Designing a Minibinder for a Bacterial TIR Domain

An arginine stands at the rim of the binding site, offering a charged tip, a long aliphatic stem and a backbone able to accept a hydrogen bond. It belongs to our target, a TIR domain-containing protein from Pseudomonadota, and facing it is a three-helix minibinder of 66 residues. Every structure and effect described here is computed, and none is measured.

Target sequence: MTHDLFVSYSQPDRNCAFAIVQRLEARGINVWIAPRDVSPSADWAAEIIDAIAGARLMLLIFSGSSNESDQVRREVERAVHKQLRILPFRIEDVLPSKSLEYFLSTQHWMDAFPPPLEPHVDRL

Starting binder: SPRTAEEEYEELRRAARRYAEKAAEGDAEEEEEAFWEALARRFGDLSEEELRRMHRIFLVLAELMQ

The two are predicted to dock like this:
């Protein structure tokens, strides 16, 4: 167990993901995020699998692009298999695809946490 | 009957909003503690060390949602 947090994101969200990570690390959170924390070996898949297995929580940067990312989906599947808690952090106002929703439904998933807004306007 | 996951989630959301508002004002100590208590209720199976780490994560995320 080497990291508090595995950060899953798609490439278009890289700048946002790293800004979030910088804030987390300033608070003493040990974070694993690719490609920074992948060794220069040829076996990225094994290192990602090991990083997920060693993490205490997955932070999923959730956006339209991560919603369609095969890599994000594979990471989420692995996290679910390892019973790793997944925290979706929504940075765009989109709903999960059916494939991603399938894997998140077993996690007491929230639409976004902390929710950016009530996702509905009926509180008005 | 025990509290539902939905009730625990809503308590956590309210605590996060209160914390974020007071953090912007620079005086959020009570709200930080309330957020901790809400997290402890939602994730009651975690050790104190695990919960402390999750609390720090959630504080950062709450500030970013402003």
């Amino acid at each position: 167990m080497t990291h508090d947090l595995f950060v899953s994101y798609s490439q278009p969200d890289r700048n946002c993901a790293f800004a979030i990570v910088q804030r987390l690390e300033a608070r003493g959170i040990n974070v694993w995020i690719a490609p920074r924390d992948v060794s220069p070996s040829a076996d990225w898949a094994a290192e990602i699998i090991d990083a997920i297995a060693g993490a205490r929580l997955m932070l999923l940067i959730f956006s339209g692009s991560s919603n369609e990312s095969d890599q994000v989906r594979r990471e989420v599947e692995r996290a679910v298999h390892k019973q790793l808690r997944i925290l979706p952090f929504r940075i765009e106002d989109v709903l999960p695809s059916k494939s991603l929703e399938y894997f998140l439904s077993t996690q007491h998933w929230m639409d976004a946490f902390p929710p950016p807004l009530e996702p509905h306007v009926d509180r008005l | 009957s025990p509290r539902t996951a939905e009730e625990e989630y809503e308590e956590l959301r309210r605590a996060a909003r209160r914390y974020a508002e007071k953090a912007a004002e620079g005086d959020a100590e009570e709200e930080e503690e309330a957020f901790w208590e809400a997290l402890a209720r939602r994730f009651g199976d975690l050790s104190e060390e695990e919960l402390r780490r999750m609390h720090r994560i959630f504080l950062v995320l709450a500030e970013l949602m402003q």

That arginine is target Arg27. In the starting model, binder helix 3 runs past it and across a hydrophobic patch that includes target Leu24, Leu57, Leu87 and Phe89. All mutations are in the binder, and each mutant is compared with the template, the best design so far.

1. Does combining Y9V, F58E and M65I sacrifice binding strength? Prediction: Yes, a great deal, and the template stays. Binder Tyr9 in helix 1 rests on target Met110, while binder Phe58 and Met65 in helix 3 cover target Leu87, Phe113 and Phe89. The mutant cannot be placed reliably. Putting a glutamate against a hydrophobic surface is a plausible cause, though the three mutations are not separated.

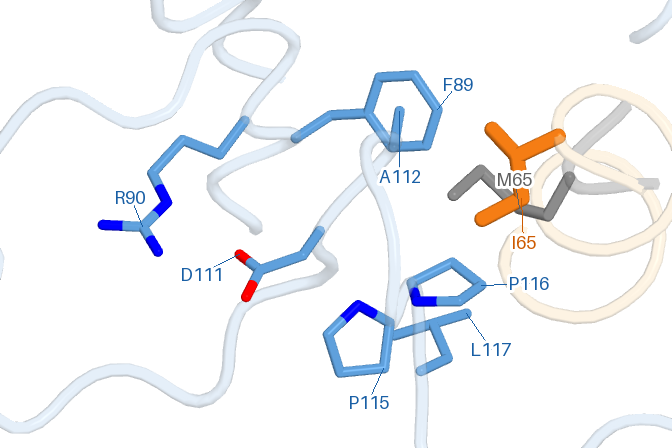
M65I is shown near target Phe89, Pro115 and Pro116, with the old side chain gray, the new one orange and target residues blue. Throughout, dashed lines are the polar contacts of just the one model drawn; the text counts only contacts that most of the models share.

2. Where does the mutant with L12K, R13K and L61P belong: stronger binder, weaker binder, or no change? Prediction: A much weaker binder, with no dependable placement, so it is dropped. Binder Leu12 and Arg13 only graze the target, whereas binder Leu61 nestles among target Leu59, Leu87 and Phe89. Proline lacks the backbone hydrogen a helix needs, so it may both distort helix 3 and vacate that patch.

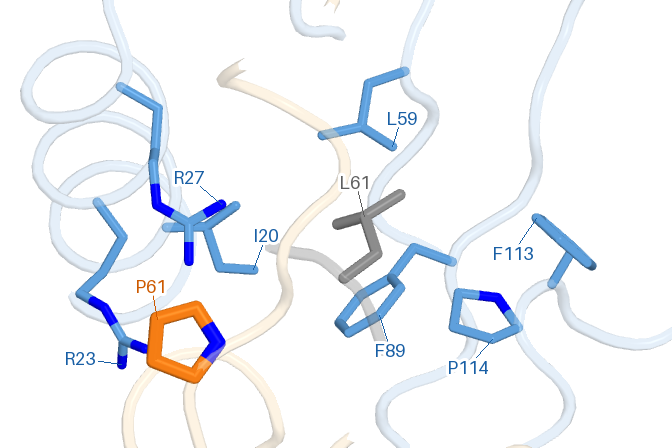
L61P, laid onto the earlier design's pose, is shown with target Leu59, Phe89 and Phe113.

3. Does E8L make the binder–target association less stable? Prediction: No, association becomes more stable, and this mutant becomes the template. Neither glutamate nor leucine at this helix 1 position keeps hold of the target, and binder Met65 loses its contact with target Phe89. The contacts do not explain the gain.

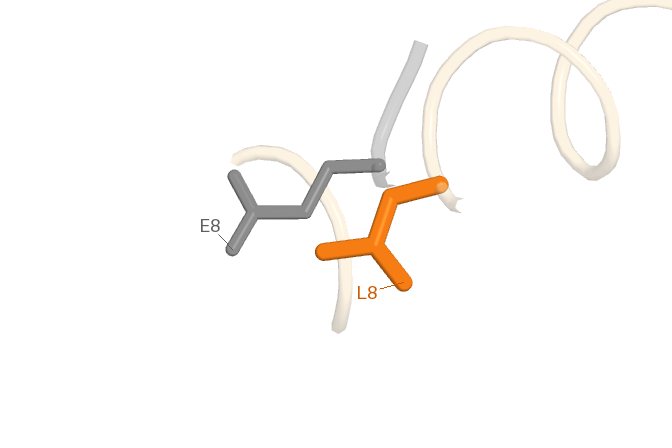
E8L is shown with no target residue near enough to draw.

4. Briefly: what do R56K and A62Y do to binding? Prediction: They impair it, and neither is kept. In helix 3, lysine preserves the contact of binder Arg56 with target Ile29. Binder Ala62 lies against target Phe113, but tyrosine does not, and binder Leu61 and Met65 lose that ring too. Perhaps the bulky tyrosine cannot fit where a methyl group does.

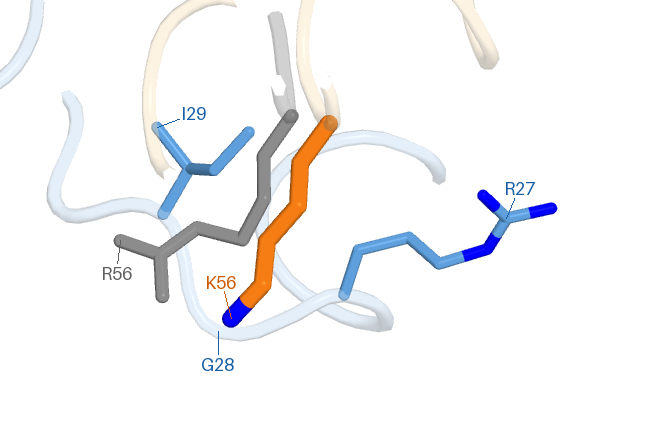
R56K is shown beside target Arg27, Gly28 and Ile29.

5. Is R56A likely to be harmful to binding? Prediction: No, likely neutral, so the template keeps its arginine. Even alanine reaches target Ile29, while elsewhere binder Tyr19 gains a hydrogen bond to target Arg27 and binder Leu61 loses target Leu59. The long, charged side chain seems dispensable here, which casts more suspicion on A62Y in mutant 4.

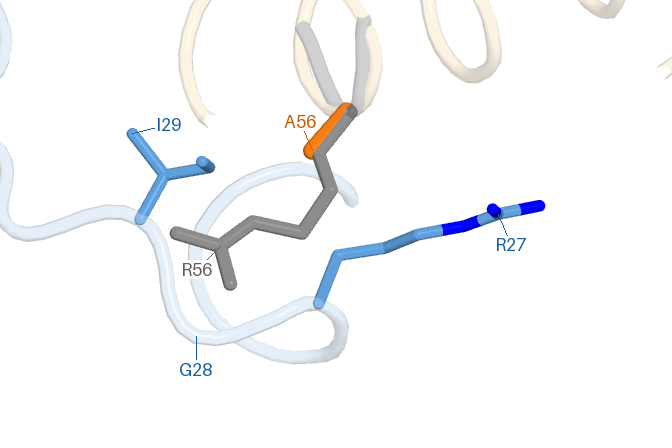
R56A is shown beside target Arg27, Gly28 and Ile29.

6. Do R17E, R42I and E63K together cost binding strength? Prediction: Yes, strength is lost, and the template stands. Binder positions 17 and 42, in helices 1 and 2, make marginal contact at most. Binder Glu63 in helix 3, however, forms salt bridges with target Arg23 and Arg27, and lysine engages neither. Presenting a positive charge to these arginines is the likeliest fault.

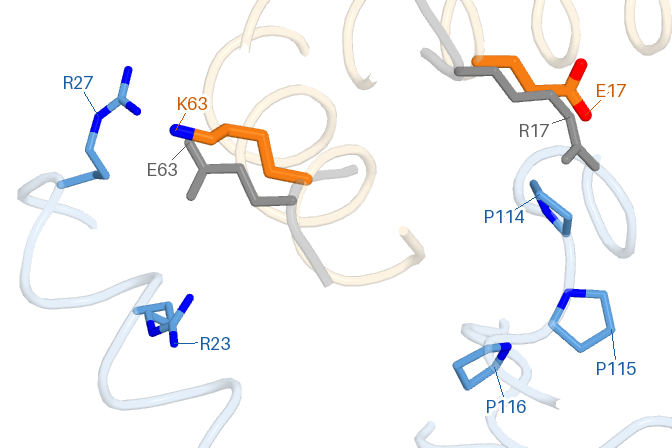
E63K and R17E are shown with target Arg23, Arg27 and Pro114.

7. Which bin takes Y9F, A16F and R17K together: stronger binder, weaker binder, or no change? Prediction: A far weaker binder, which is discarded. In helix 1, binder Tyr9 leans on target Met110 and Asp111, binder Ala16 meets target Phe113, and binder Arg17 has no lasting partner. A ring at position 16 could crowd the interface, but the mutant yields no trustworthy arrangement in which to check.

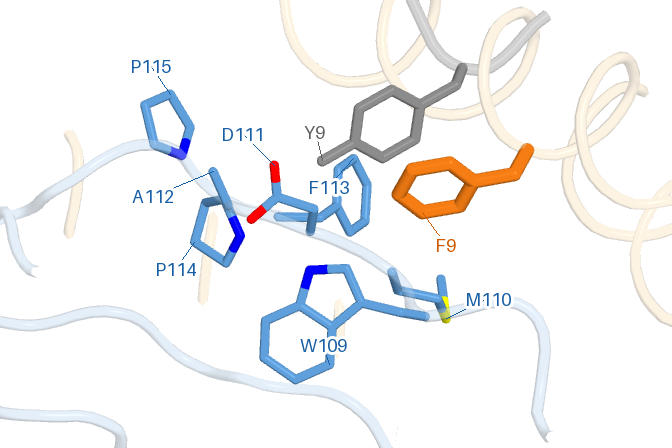
Y9F is shown near target Trp109, Met110 and Asp111.

8. Do F43Y and L64M make the association less stable? Prediction: No, it becomes more stable, and both join E8L in the template. Tyrosine at binder loop position 43 only brushes target Arg85, where phenylalanine sits closely. Methionine at 64 keeps target Ile20 and trades target Phe89 and Leu124 for Arg23. Binder Arg56 and Leu59 now lean on target Arg27, and binder Leu61 reaches target Leu87. Flexible methionine may help helix 3 settle, although either mutation could be responsible.

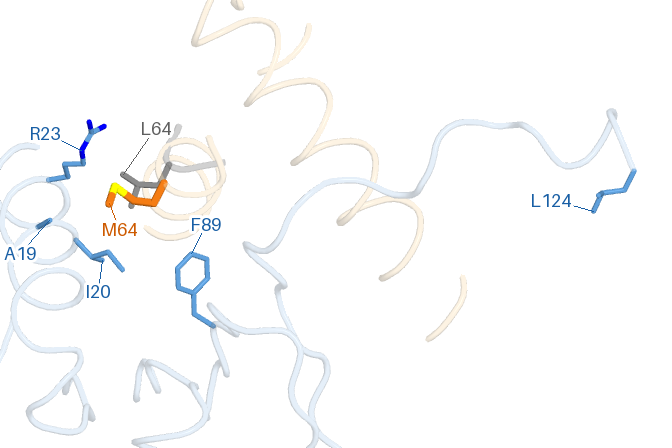
L64M is shown among target Ile20, Arg23, Phe89 and Leu124.

9. In short, how do F58Y and V60I affect binding? Prediction: They impair it severely, and the template is unchanged. In helix 3, binder Phe58 covers target Leu87, and binder Val60 fits against target Arg23, Leu24 and Arg27. The mutant finds no convincing position. An added hydroxyl and an added methyl group may be hard to accommodate on this close-fitting face.

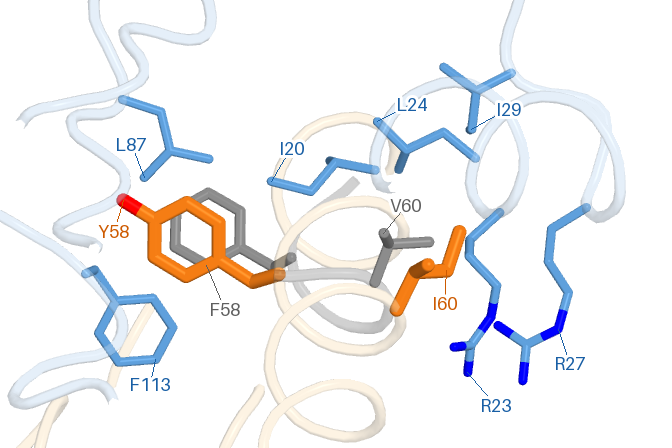
V60I and F58Y are shown with target Arg23, Leu24, Arg27 and Leu87.

10. Is V60I alone likely to harm binding? Prediction: Yes, likely harmful, so valine stays. Isoleucine gains target Ile29 but loses target Arg23, while binder Met54 and Ile57 part from target Leu57 and Leu24, respectively. In this template, the extra bulk seems to unsettle neighbouring contacts. The loss is smaller than in mutant 9, suggesting that F58Y adds damage there.

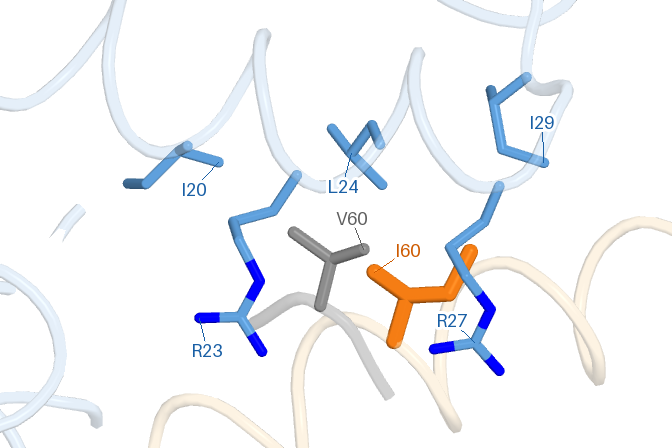
V60I is shown with target Arg23, Leu24, Arg27 and Ile29.

11. Does the combination of Y9F, R56I and L61F sacrifice binding strength? Prediction: Yes, heavily, and it is set aside. The binder docks differently. Its position 56 leaves target Arg27 and Ile29 for Asp4 and Leu57, and its previously unengaged position 9 meets target His108 and Trp109. Binder Leu61 contacts target Leu59, Leu87 and Phe89, yet phenylalanine holds none of them, perhaps because the ring is too large.

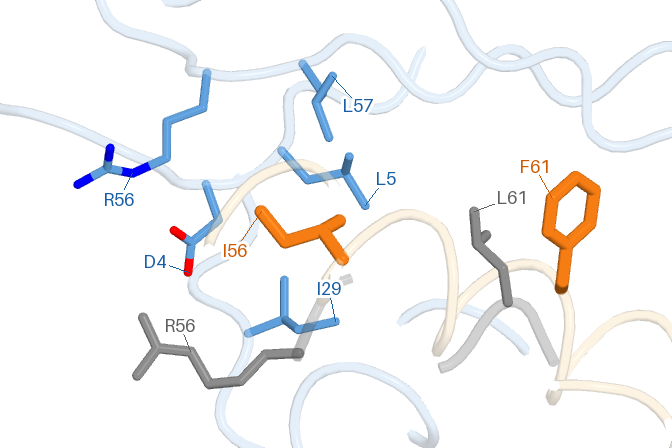
R56I and L61F are shown with target Asp4, Ile29 and Leu57, the old binder laid onto the new pose.

12. How would you sort Y19M with E49L: stronger binder, weaker binder, or no change? Prediction: A much weaker binder that cannot be docked reliably, so the template remains. Binder Tyr19 in helix 1 only skims target Arg27, and binder Glu49 in helix 3 has no consistent partner. These sparse contacts leave the loss unexplained.

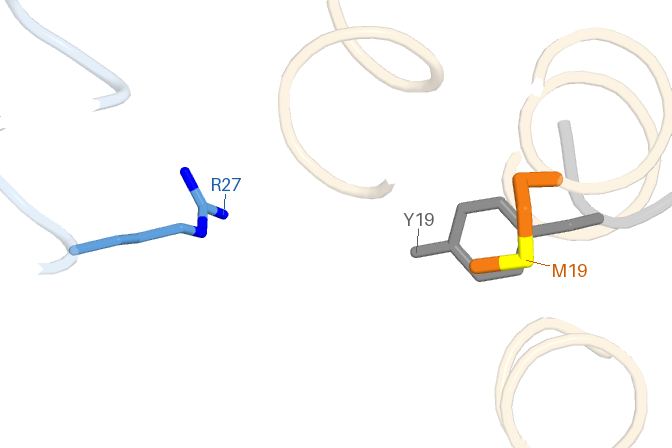
Y19M is shown beside target Arg27.

13. Do L46A, R56L and F58Y destabilize the association? Prediction: Yes, it becomes far less stable, and the mutant is rejected. The binder shifts, and its position 56 gives up a hydrogen bond to the backbone of target Arg27 while gaining target Asp4 and Leu57. Binder loop position 46 loses a faint touch on target Arg85, and binder Tyr58 fails to hold target Leu87. As in mutant 9, a polar hydroxyl may suit that spot poorly.

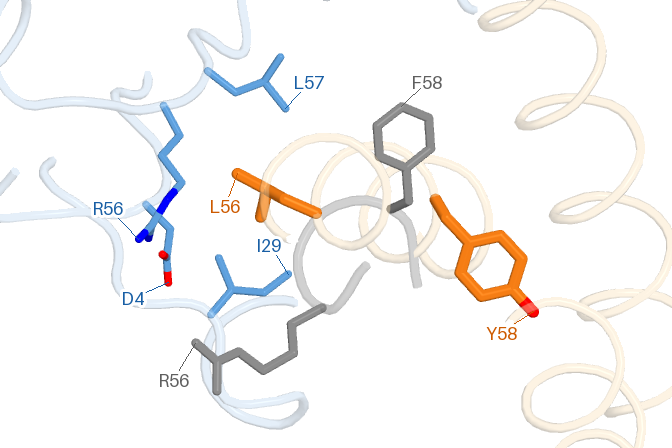
R56L and F58Y are shown with target Asp4, Ile29 and Leu57, the old binder laid onto the new pose.

14. Briefly: L46A, R53L and L59R, and binding? Prediction: They improve it, and all three enter the template. Binder Arg53 in helix 3 pairs with target Asp4 but sits near the like charge of target Arg56. Leucine gives up the salt bridge, stays against both residues and adds target Leu57. Salt bridges appear from binder Glu49 to target Arg56 and from binder Glu50 to target Arg85. Binder position 46 still grazes target Arg85, while position 59 loses target Arg27. Relief of charge repulsion is an attractive explanation, but R53L is not tested alone.

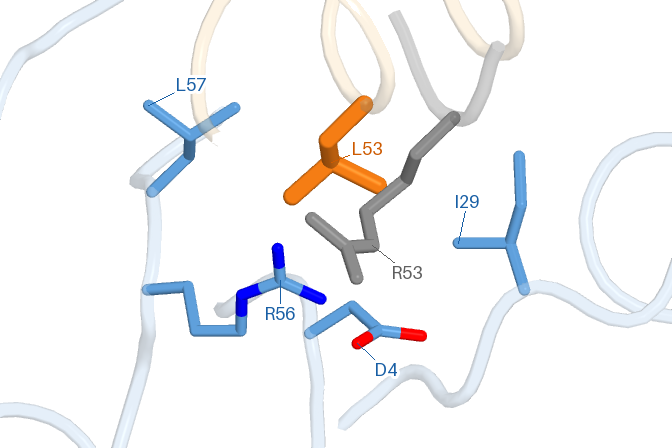
R53L is shown with target Asp4, Arg56 and Leu57.

15. Is E49F likely to hurt binding? Prediction: Yes, likely harmful, so glutamate is retained. Phenylalanine still lies along target Arg56 but cannot form the salt bridge, and binder Leu53 loses contact with that same arginine. Complementary charge appears to be worth more here than added hydrophobic surface.

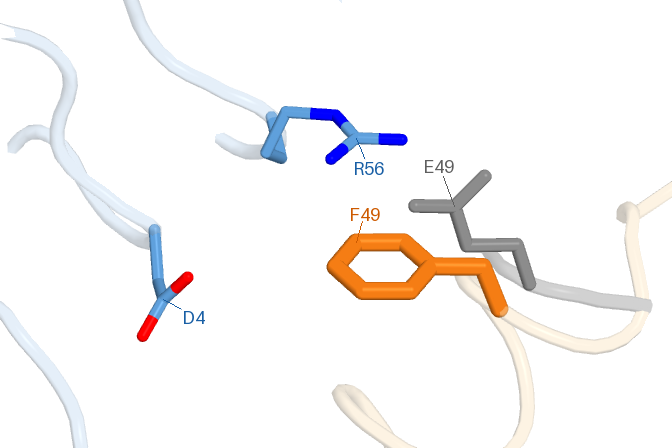
E49F is shown with target Asp4 and Arg56.

16. Does V60I sacrifice binding strength in the current template? Prediction: No, strength is about preserved, and without a gain valine stays. Isoleucine now keeps target Arg23, Leu24 and Arg27 while adding Ile29, though binder Glu49 lies less closely against target Arg56. The contrast with mutant 10 suggests that the cost of extra bulk depends on the surrounding sequence.

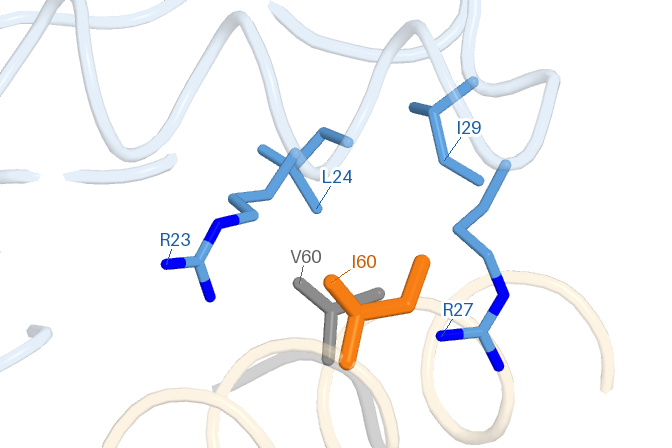
V60I is shown among target Arg23, Leu24, Arg27 and Ile29.

The best design overall is mutant 14, carrying E8L, F43Y, L46A, R53L, L59R and L64M. It is predicted to bind far better than the starting binder, and its interface is modelled with confidence.

Final binder: SPRTAEELYEELRRAARRYAEKAAEGDAEEEEEAFWEALARRYGDASEEELRLMHRIFRVLAEMMQ

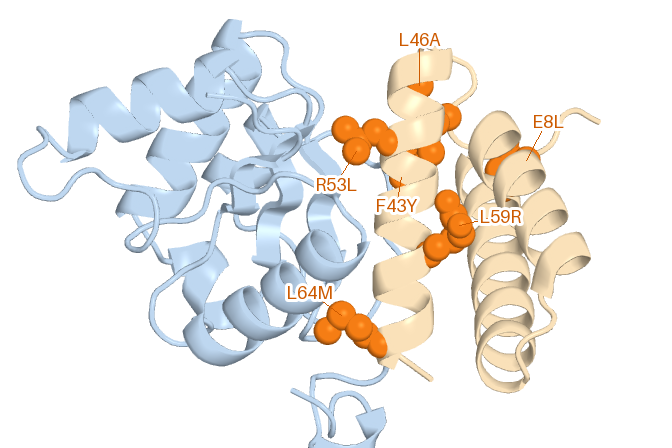
The whole final complex is shown with the target pale blue, the binder pale orange and side chains that differ from the start as orange spheres.

What, then, does this target want? The predictions favor a helix with a hydrophobic face. Binder Leu53 and Met54 cover target Leu57, binder Ile57 and Val60 meet target Leu24, and binder Phe58, Leu61 and Met64 rest on target Leu87, Phe89 and Ile20, respectively. Around that face they favor acidic partners for the target's arginines: binder Glu63 for Arg27, Glu49 for Arg56, and Asp45 and Glu50 for Arg85.

They disfavor replacing binder Glu49 with a hydrophobic residue, and isoleucine at 60 is neutral at best. On the less certain evidence of combined mutations, they also argue against polar groups at binder position 58, proline or an aromatic ring at 61, bulky rings at 16 and 62, and positive charge at 53 or 63, where the target already presents its own.